# Substitutions in a minibinder against a CRISPR type III-associated protein

The target is a CRISPR type III-associated protein domain-containing protein from the TACK group.

Target sequence: MQEVHGFEAIVISGSVKCEIKTKTPLTIGAGKSPVDPLAPDIPLLRDSIGRPVIPGSTLKGFFRSGIERTLSALNIKDYIKLVEDLFGTTRVEAYGSRLIFSDAYTDRDDAVGMRDHIKINSTTMAVEHGPFTQEYVKPGVSFSSNISFRNIPLSFLSLLSPVIKQADIGVARLGRSKSRGYGHVSINLLDISADIVWPSEMDSLSLSFSLPNYGKKVRISLRKSENKISISDSISECELTGDMETKPPILRAKLKWSDVEKCLEPLIRGLGK

Starting binder: DEEEDEFYEELSKEFEEFMKKNGGKMDPEVFAKLIRMVNDRMFRYYRERFFFFDDDDFGPDFFFLFFFGPDKVEITFS

Co-folded model of the target and the binder:
């Protein structure tokens, strides 16, 4: 058994494909342009070709808050420090981050609706404010994105699952105007791809590192057999099996979200120790 | 993605040259050098994609911290 100690590196990295579909109107506001008086009062953020966009920073905050809420409700000790290792610790949210949320884009040309709003005084039944205009993403619009990761156990991706389930039932919402029923989305995680630096002749590999804020050492154990790779970690002890393809010095593991999602329960147990 | 395929083809060629220079050995010191070579190649590939695709969330400091943040890694293989 050969060991390499104590050097800074990225030894496992990858991405999760993410699809987001609106169920109710969604608005992530850009603020009104002061130079166009004909623009809507509450316009959407748009990409370079004018289609609505969900910023990666919005998705990051959504998942960060959801994971904090989940771990807090489960009484996981020092969960804030774990969240800091996953999402970063400073005003620069990506600093030290092990997760990166890309902007989500849609191919729909007709994704935007317009709605006028008025406010009626509930005592007098007279118009109190109005009208003002609001752009929104129509229900039924699909957006595509990726979640990139580095140097985490694959089982930690299962922490996304409770937030996705809360989104699906409408408890966790994106964007503005949530009290009006806006921001209900469904989120599907699909393909997971992980790249591992792997010397070609070895059958097994173990990677150990500390989560600096959480203060715990994590060991990832990898074992290949034929066309499959088995991946586990010391926190969850959940064993994942995926397809592999190799192009030395890289091994690419391919996994289904549905398998990774099943690691949530053992991960929570491991974090509770 | 043709750029991703090109990245892996070039990395594979660099790996072959790396192994020749190291006499075909894969001891712990050689493995650490290999990881650094791969990380340097990854850094260049993603730096170019992040800067050329107009992503405001991936500025230079952010990209650097994501790929070279303070993770000390211990590796065991057999």
């Amino acid at each position: 058994m050969q060991e390499v100690h104590g050097f800074e590196a990225i030894v496992i990295s990858g991405s999760v494909k993410c699809e987001i579909k609106t169920k109710t109107p969604l608005t992530i506001g850009a603020g009104k342009s002061p130079v166009d008086p004909l623009a809507p009062d509450i316009p959407l953020l748009r990409d370079s070709i004018g289609r609505p966009v969900i910023p990666g920073s919005t998705l990051k905050g959504f998942f960060r808050s959801g994971i904090e809420r989940t771990l807090s409700a489960l009484n996981i000790k020092d969960y804030i420090k774990l969240v800091e290792d996953l999402f970063g610790t400073t005003r620069v949210e990506a600093y030290g981050s092990r997760l990166i949320f890309s902007d989500a884009y849609t191919d729909r040309d007709d994704a935007v609706g317009m709605r006028d709003h008025i406010k009626i005084n509930s005592t007098t039944m007279a118009v109190e404010h109005g009208p003002f205009t609001q752009e929104y993403v129509k229900p039924g619009v699909s957006f595509s994105s990726n979640i990139s990761f580095r140097n985490i156990p694959l089982s930690f991706l299962s922490l996304l699952s409770p937030v996705i389930k809360q989104a699906d039932i409408g408890v966790a919402r994106l964007g503005r105007s949530k009290s009006r029923g806006y921001g209900h989305v469904s989120i599907n995680l699909l393909d997971i791809s992980a790249d591992i630096v792997w010397p070609s002749e070895m059958d097994s590999l173990s990677l150990s590192f500390s989560l600096p804020n959480y203060g715990k050492k994590v060991r990832i154990s990898l074992r290949k057999s034929e066309n499959k790779i088995s991946i586990s970690d010391s926190i969850s002890e959940c064993e994942l099996t995926g397809d592999m393809e190799t192009k030395p010095p890289i091994l690419r593991a391919k996994l289904k979200w549905s398998d990774v999602e099943k690691c949530l329960e053992p991960l929570i147990r491991g974090l509770g120790k | 993605d043709e750029e991703e395929d090109e990245f892996y083809e070039e990395l594979s060629k660099e790996f072959e040259e790396f192994m020749k220079k190291n006499g075909g050995k894969m001891d712990p010191e050689v493995f650490a050098k290999l990881i650094r070579m791969v990380n340097d190649r990854m850094f260049r590939y993603y730096r170019e994609r992040f800067f050329f695709f107009d992503d405001d969330d991936f500025g230079p400091d952010f990209f650097f911290l994501f790929f070279f943040g303070p993770d000390k890694v211990e590796i065991t293989f057999s």

Nothing here is measured in the lab: both the structures and the effects on binding are computer predictions.

## The binder's strand and second helix

The first mutant combines L34F in helix 2 with K72Y in the strand, and is predicted to weaken binding. F34 keeps the leucine's contacts with target V197 and P249 and adds P199, while Y72 rests on target G6 and F7, where the lysine only grazed the surface. But the binder shifts, and its F66 loses contact with target I100 and R150. The larger rings may fit only at the expense of packing elsewhere, though neither can be singled out.

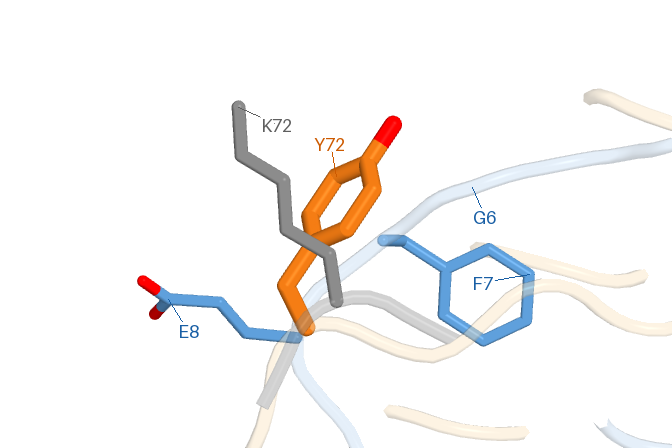
K72Y near target G6, F7 and E8, with the old side chain gray, the new one orange and target residues blue. Each close-up shows one of several predicted models, with close polar atoms joined by dashes; only those that persist from model to model count as bonds in the text.

E74S, also in the strand, is predicted to strengthen binding. Serine gives up the salt bridge to target K217 but keeps the backbone hydrogen bond to S208, and the neighboring binder V73 gains packing against target F7 and F209. Perhaps a small side chain lets the strand settle better, outweighing an exposed ion pair. This mutant becomes the baseline.

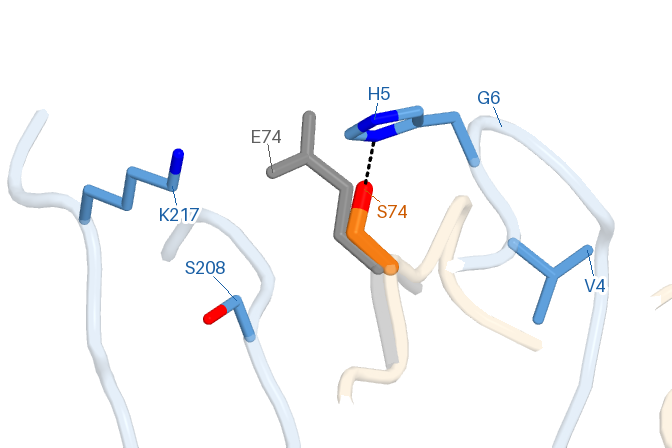
E74S with target V4, H5, G6, S208 and K217.

Pairing L34F with the loop substitution G69K is predicted to weaken binding sharply. F34 touches the same target residues as the baseline leucine. K69 loses glycine's backbone hydrogen bond to target R150, and binder F62 and F66 come off target I100. The loop may need glycine's flexibility, but L34F could share the blame.

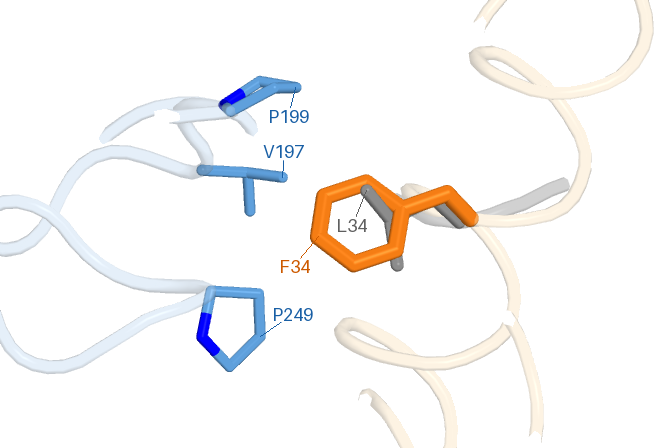
L34F against target V197, P199 and P249.

V38L in helix 2 brings a large predicted loss of binding. Valine packs against target V197, whereas the leucine mutant cannot be placed reliably, so its contacts are unknown. A plausible reading is that this spot has no room for a longer side chain.

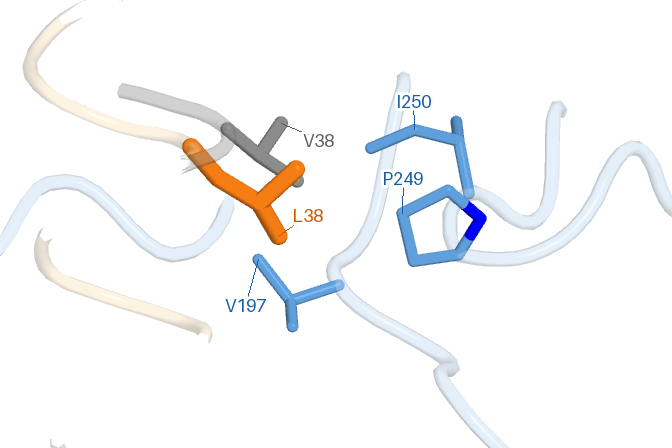
V38L with target V197, P249 and I250.

With A32D in helix 2 and V73S in the strand, predicted binding is far weaker, and again the complex is too uncertain to read. In the baseline, A32 touches target F7, and V73 sits against F7, V11 and F209. Both substitutions put polar groups on a greasy surface, so either could be responsible.

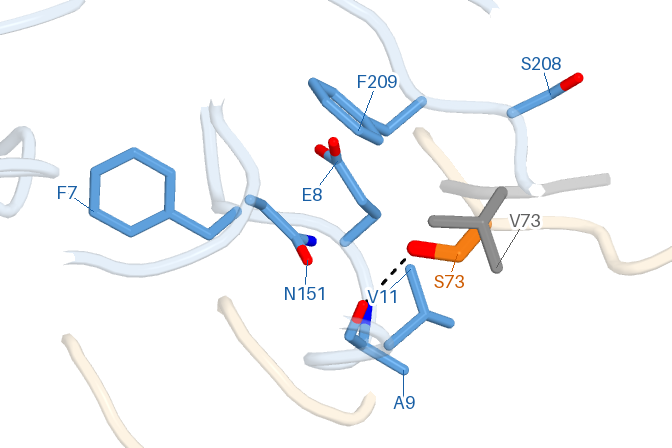
V73S among target F7, E8, A9, V11, N151, S208 and F209.

## The first helix and the flanking contacts

E9Y in helix 1, together with G24R in the following loop, leaves predicted binding about the same. Y9 drops the salt bridge to target K247 and finds no lasting replacement, while R24 just brushes target E201, where glycine had no regular contact. The bridge looks dispensable, unless the substitutions offset each other.

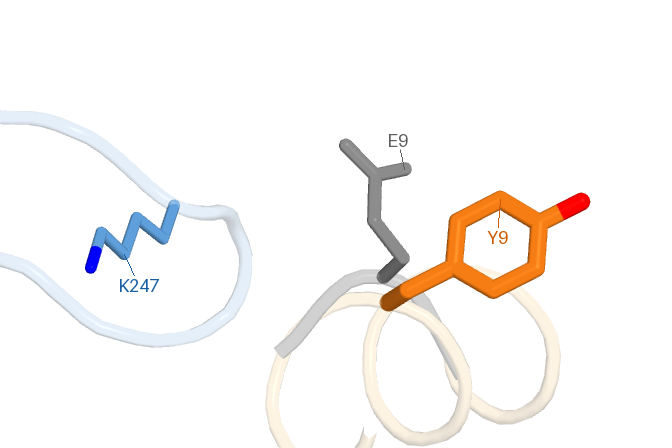
E9Y beside target K247.

The mutant with P28I in helix 2 and L65I in helix 3 is predicted to weaken binding. I28 keeps proline's packing on target Q2 and E3, adds V4 and forms a backbone hydrogen bond to Q2. I65 touches target Y95 just as leucine did. Elsewhere, binder F50 and F62 lose target I100, and L34 loses P199. Those losses may matter more than the local gains, but which substitution causes them is unclear.

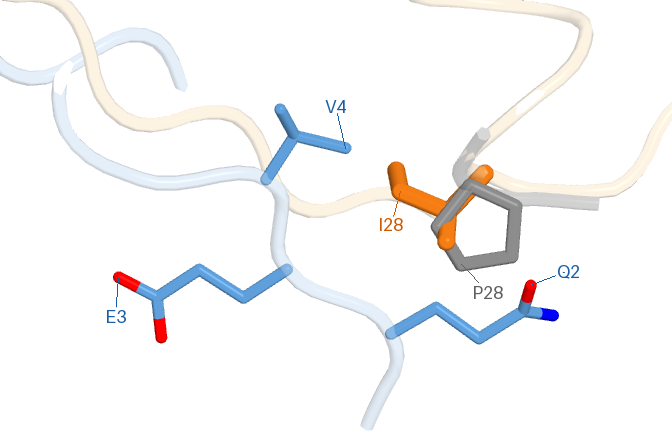
P28I next to target Q2, E3 and V4.

E4Q in helix 1 has no appreciable predicted effect. The neutral amide replaces a salt bridge to target R252 with a glancing contact, suggesting that this charge pair contributes little.

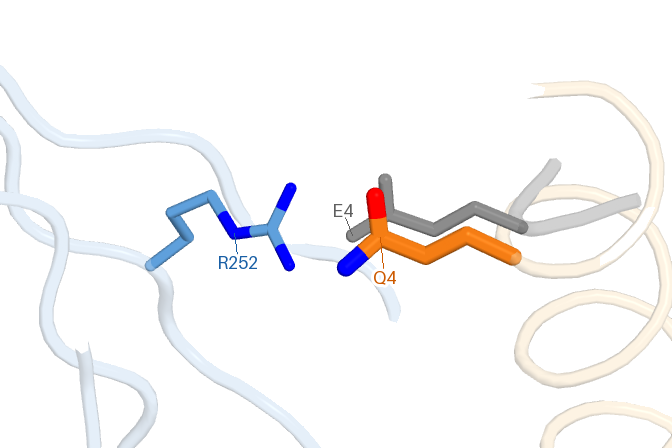
E4Q beside target R252.

Combining the loop substitution F52Y with V73S is predicted to weaken binding greatly. Neither residue at 52 makes lasting contact with the target. S73 loses valine's packing and its backbone hydrogen bonds to target G6 and F7. Nearby, binder D71 loses its backbone bond to target A9 and its salt bridge to R98. V73S is the likelier cause, probably by loosening the start of the strand, although it is never tested alone.

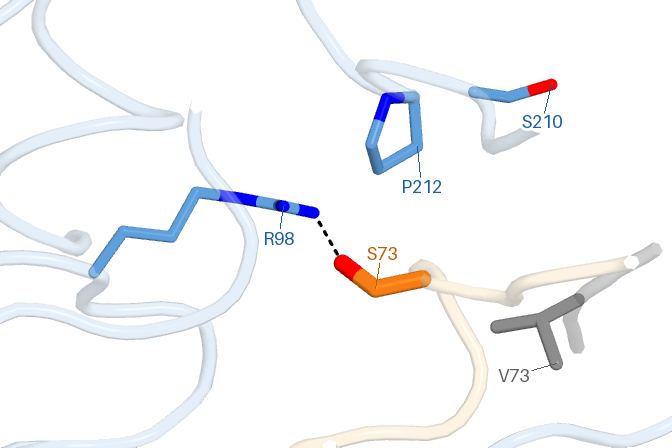
V73S with target R98, S210 and P212, the old binder laid onto the new pose.

## The proline patch and the start of the strand

L34T with K72H is predicted to strengthen binding. The smaller T34 lets go of target V197 but stays on P199 and P249. H72 trades lysine's packing on target G6 for light contacts around the strand. Meanwhile, binder F15 gains target P199, F31 gains V4 and Y8 packs on D195, although V73 and I75 lose packing on F7. Less bulk at 34 may let the helices seat better, consistent with the L34F mutants, but the credit belongs to the pair. Both substitutions join E74S in the baseline.

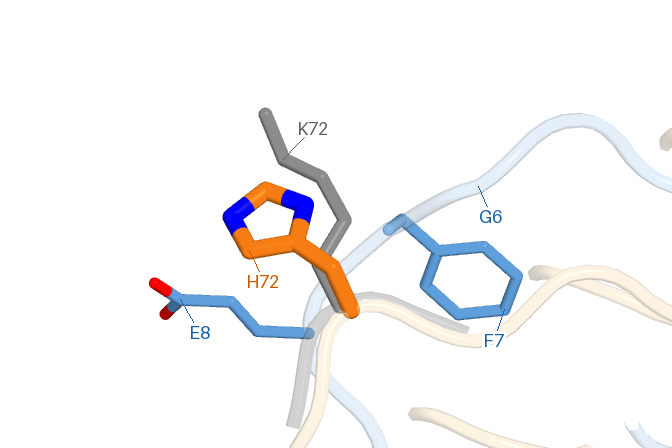
K72H near target G6, F7 and E8.

Predicted binding weakens with H72P and V73I. Proline, like histidine, only skims the target. I73 keeps target F209, swaps L207 for A9 and adds a backbone bond to G6, but binder P28 and F31 lose target V4, and G69 loses its bond to R150. A constrained backbone or the extra bulk might displace these neighbors.

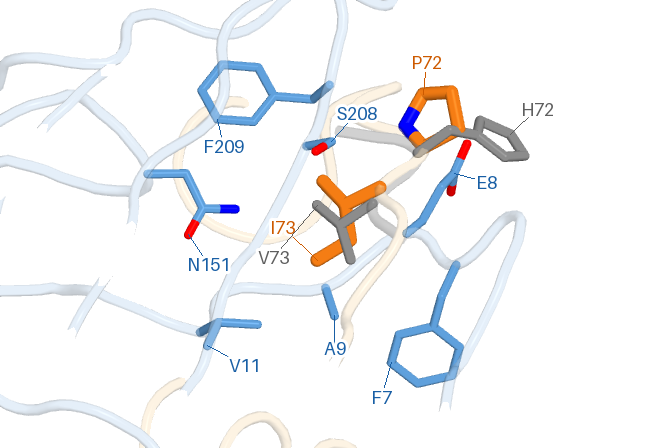
V73I and H72P among target F7, E8, A9, V11, N151, S208 and F209.

## The helix faces and the end of the strand

Y8F and F15H, both in helix 1, make little difference to predicted binding. Without the hydroxyl, F8 loses the hydrogen bonds to target D195 and R252 but still packs on I250 and R252. H15 keeps phenylalanine's contacts with target P199, P248 and P249 and adds a hydrogen bond to the P199 backbone. Ring packing may be what counts at both sites, or the gain and loss may cancel.

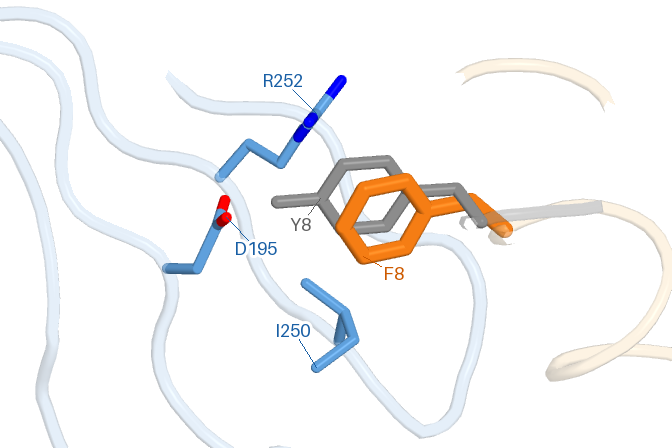
Y8F with target D195, I250 and R252.

Predicted binding also holds steady with A32R in helix 2 and D57T in a loop. R32 keeps alanine's contact with target F7, reaches V4 and hydrogen-bonds to the H5 backbone. Residue 57 has no persistent contact before or after. Position 32 evidently has room for a long side chain, though the extra contacts bring no net benefit here.

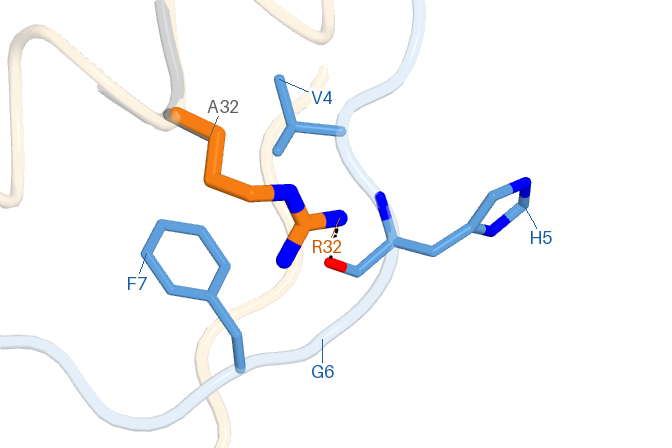
A32R with target V4, H5, G6 and F7.

A mutant carrying D57T and S78N is predicted to bind much like the baseline. T57 only grazes target S102. At the strand's end, N78 loses serine's packing on target M1 but still hydrogen-bonds to D203 and S204, which may be enough for a terminal residue.

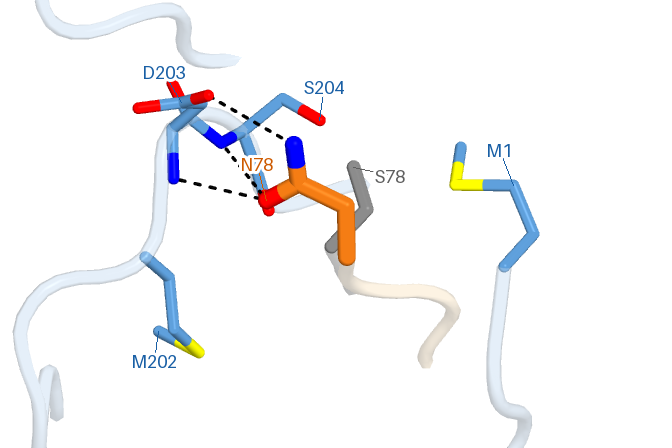
S78N with target M1, M202, D203 and S204.

I75V in the strand leaves predicted binding essentially unchanged. Valine loses side-chain packing on target V4 but keeps the backbone bond to it and the contact with L205. Both residues are β-branched and suit a strand, which probably explains the tolerance.

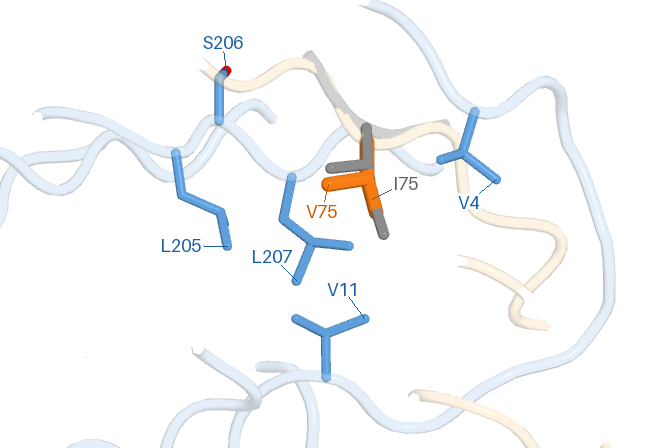
I75V with target V4, V11, L205, S206 and L207.

## What this target wants

The best design carries L34T, K72H and E74S. It is predicted to bind far more strongly than the starting binder, with a confidently modelled interface.

Final binder: DEEEDEFYEELSKEFEEFMKKNGGKMDPEVFAKTIRMVNDRMFRYYRERFFFFDDDDFGPDFFFLFFFGPDHVSITFS

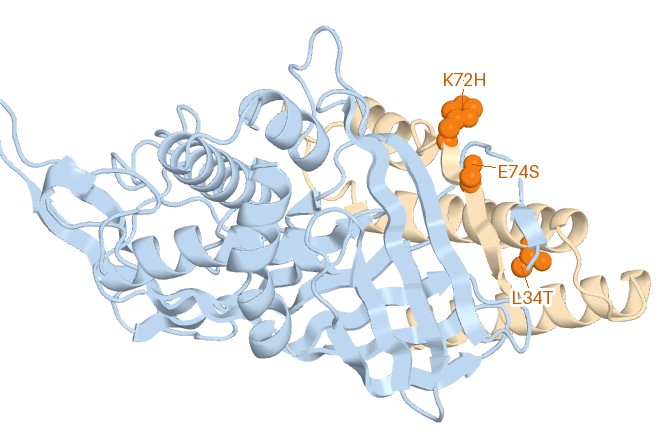
The final complex, with the target pale blue, the binder pale orange and side chains that differ from the start as orange spheres.

The predictions favor a binder strand, residues 73–78, that pairs through its backbone with target Q2–F7 on one side and D203–S208 on the other. They favor hydrophobic side chains at 73, 75 and 77, with valine the best tried at 73, and serine over glutamate at 74. Just before the strand, the modelled interface uses G69 against target R150 and an acidic D71 against R98 and R150.

On the helices, the favored arrangement has rings at 8 and 15, and compact side chains at 34 and 38, against the target's V197, P199 and P248–I250 patch. Threonine at 34 is supported only together with histidine at 72. Binder F31 and I35 add nonpolar packing, while F62 and F66 cover target I100.

The predictions argue against leucine at 38 and, less cleanly because they came paired, phenylalanine at 34, lysine at 69 and serine at 73. The salt bridges from binder positions 4, 9 and 74 appear optional, and a new local contact is a poor bargain if the rest of the interface loosens.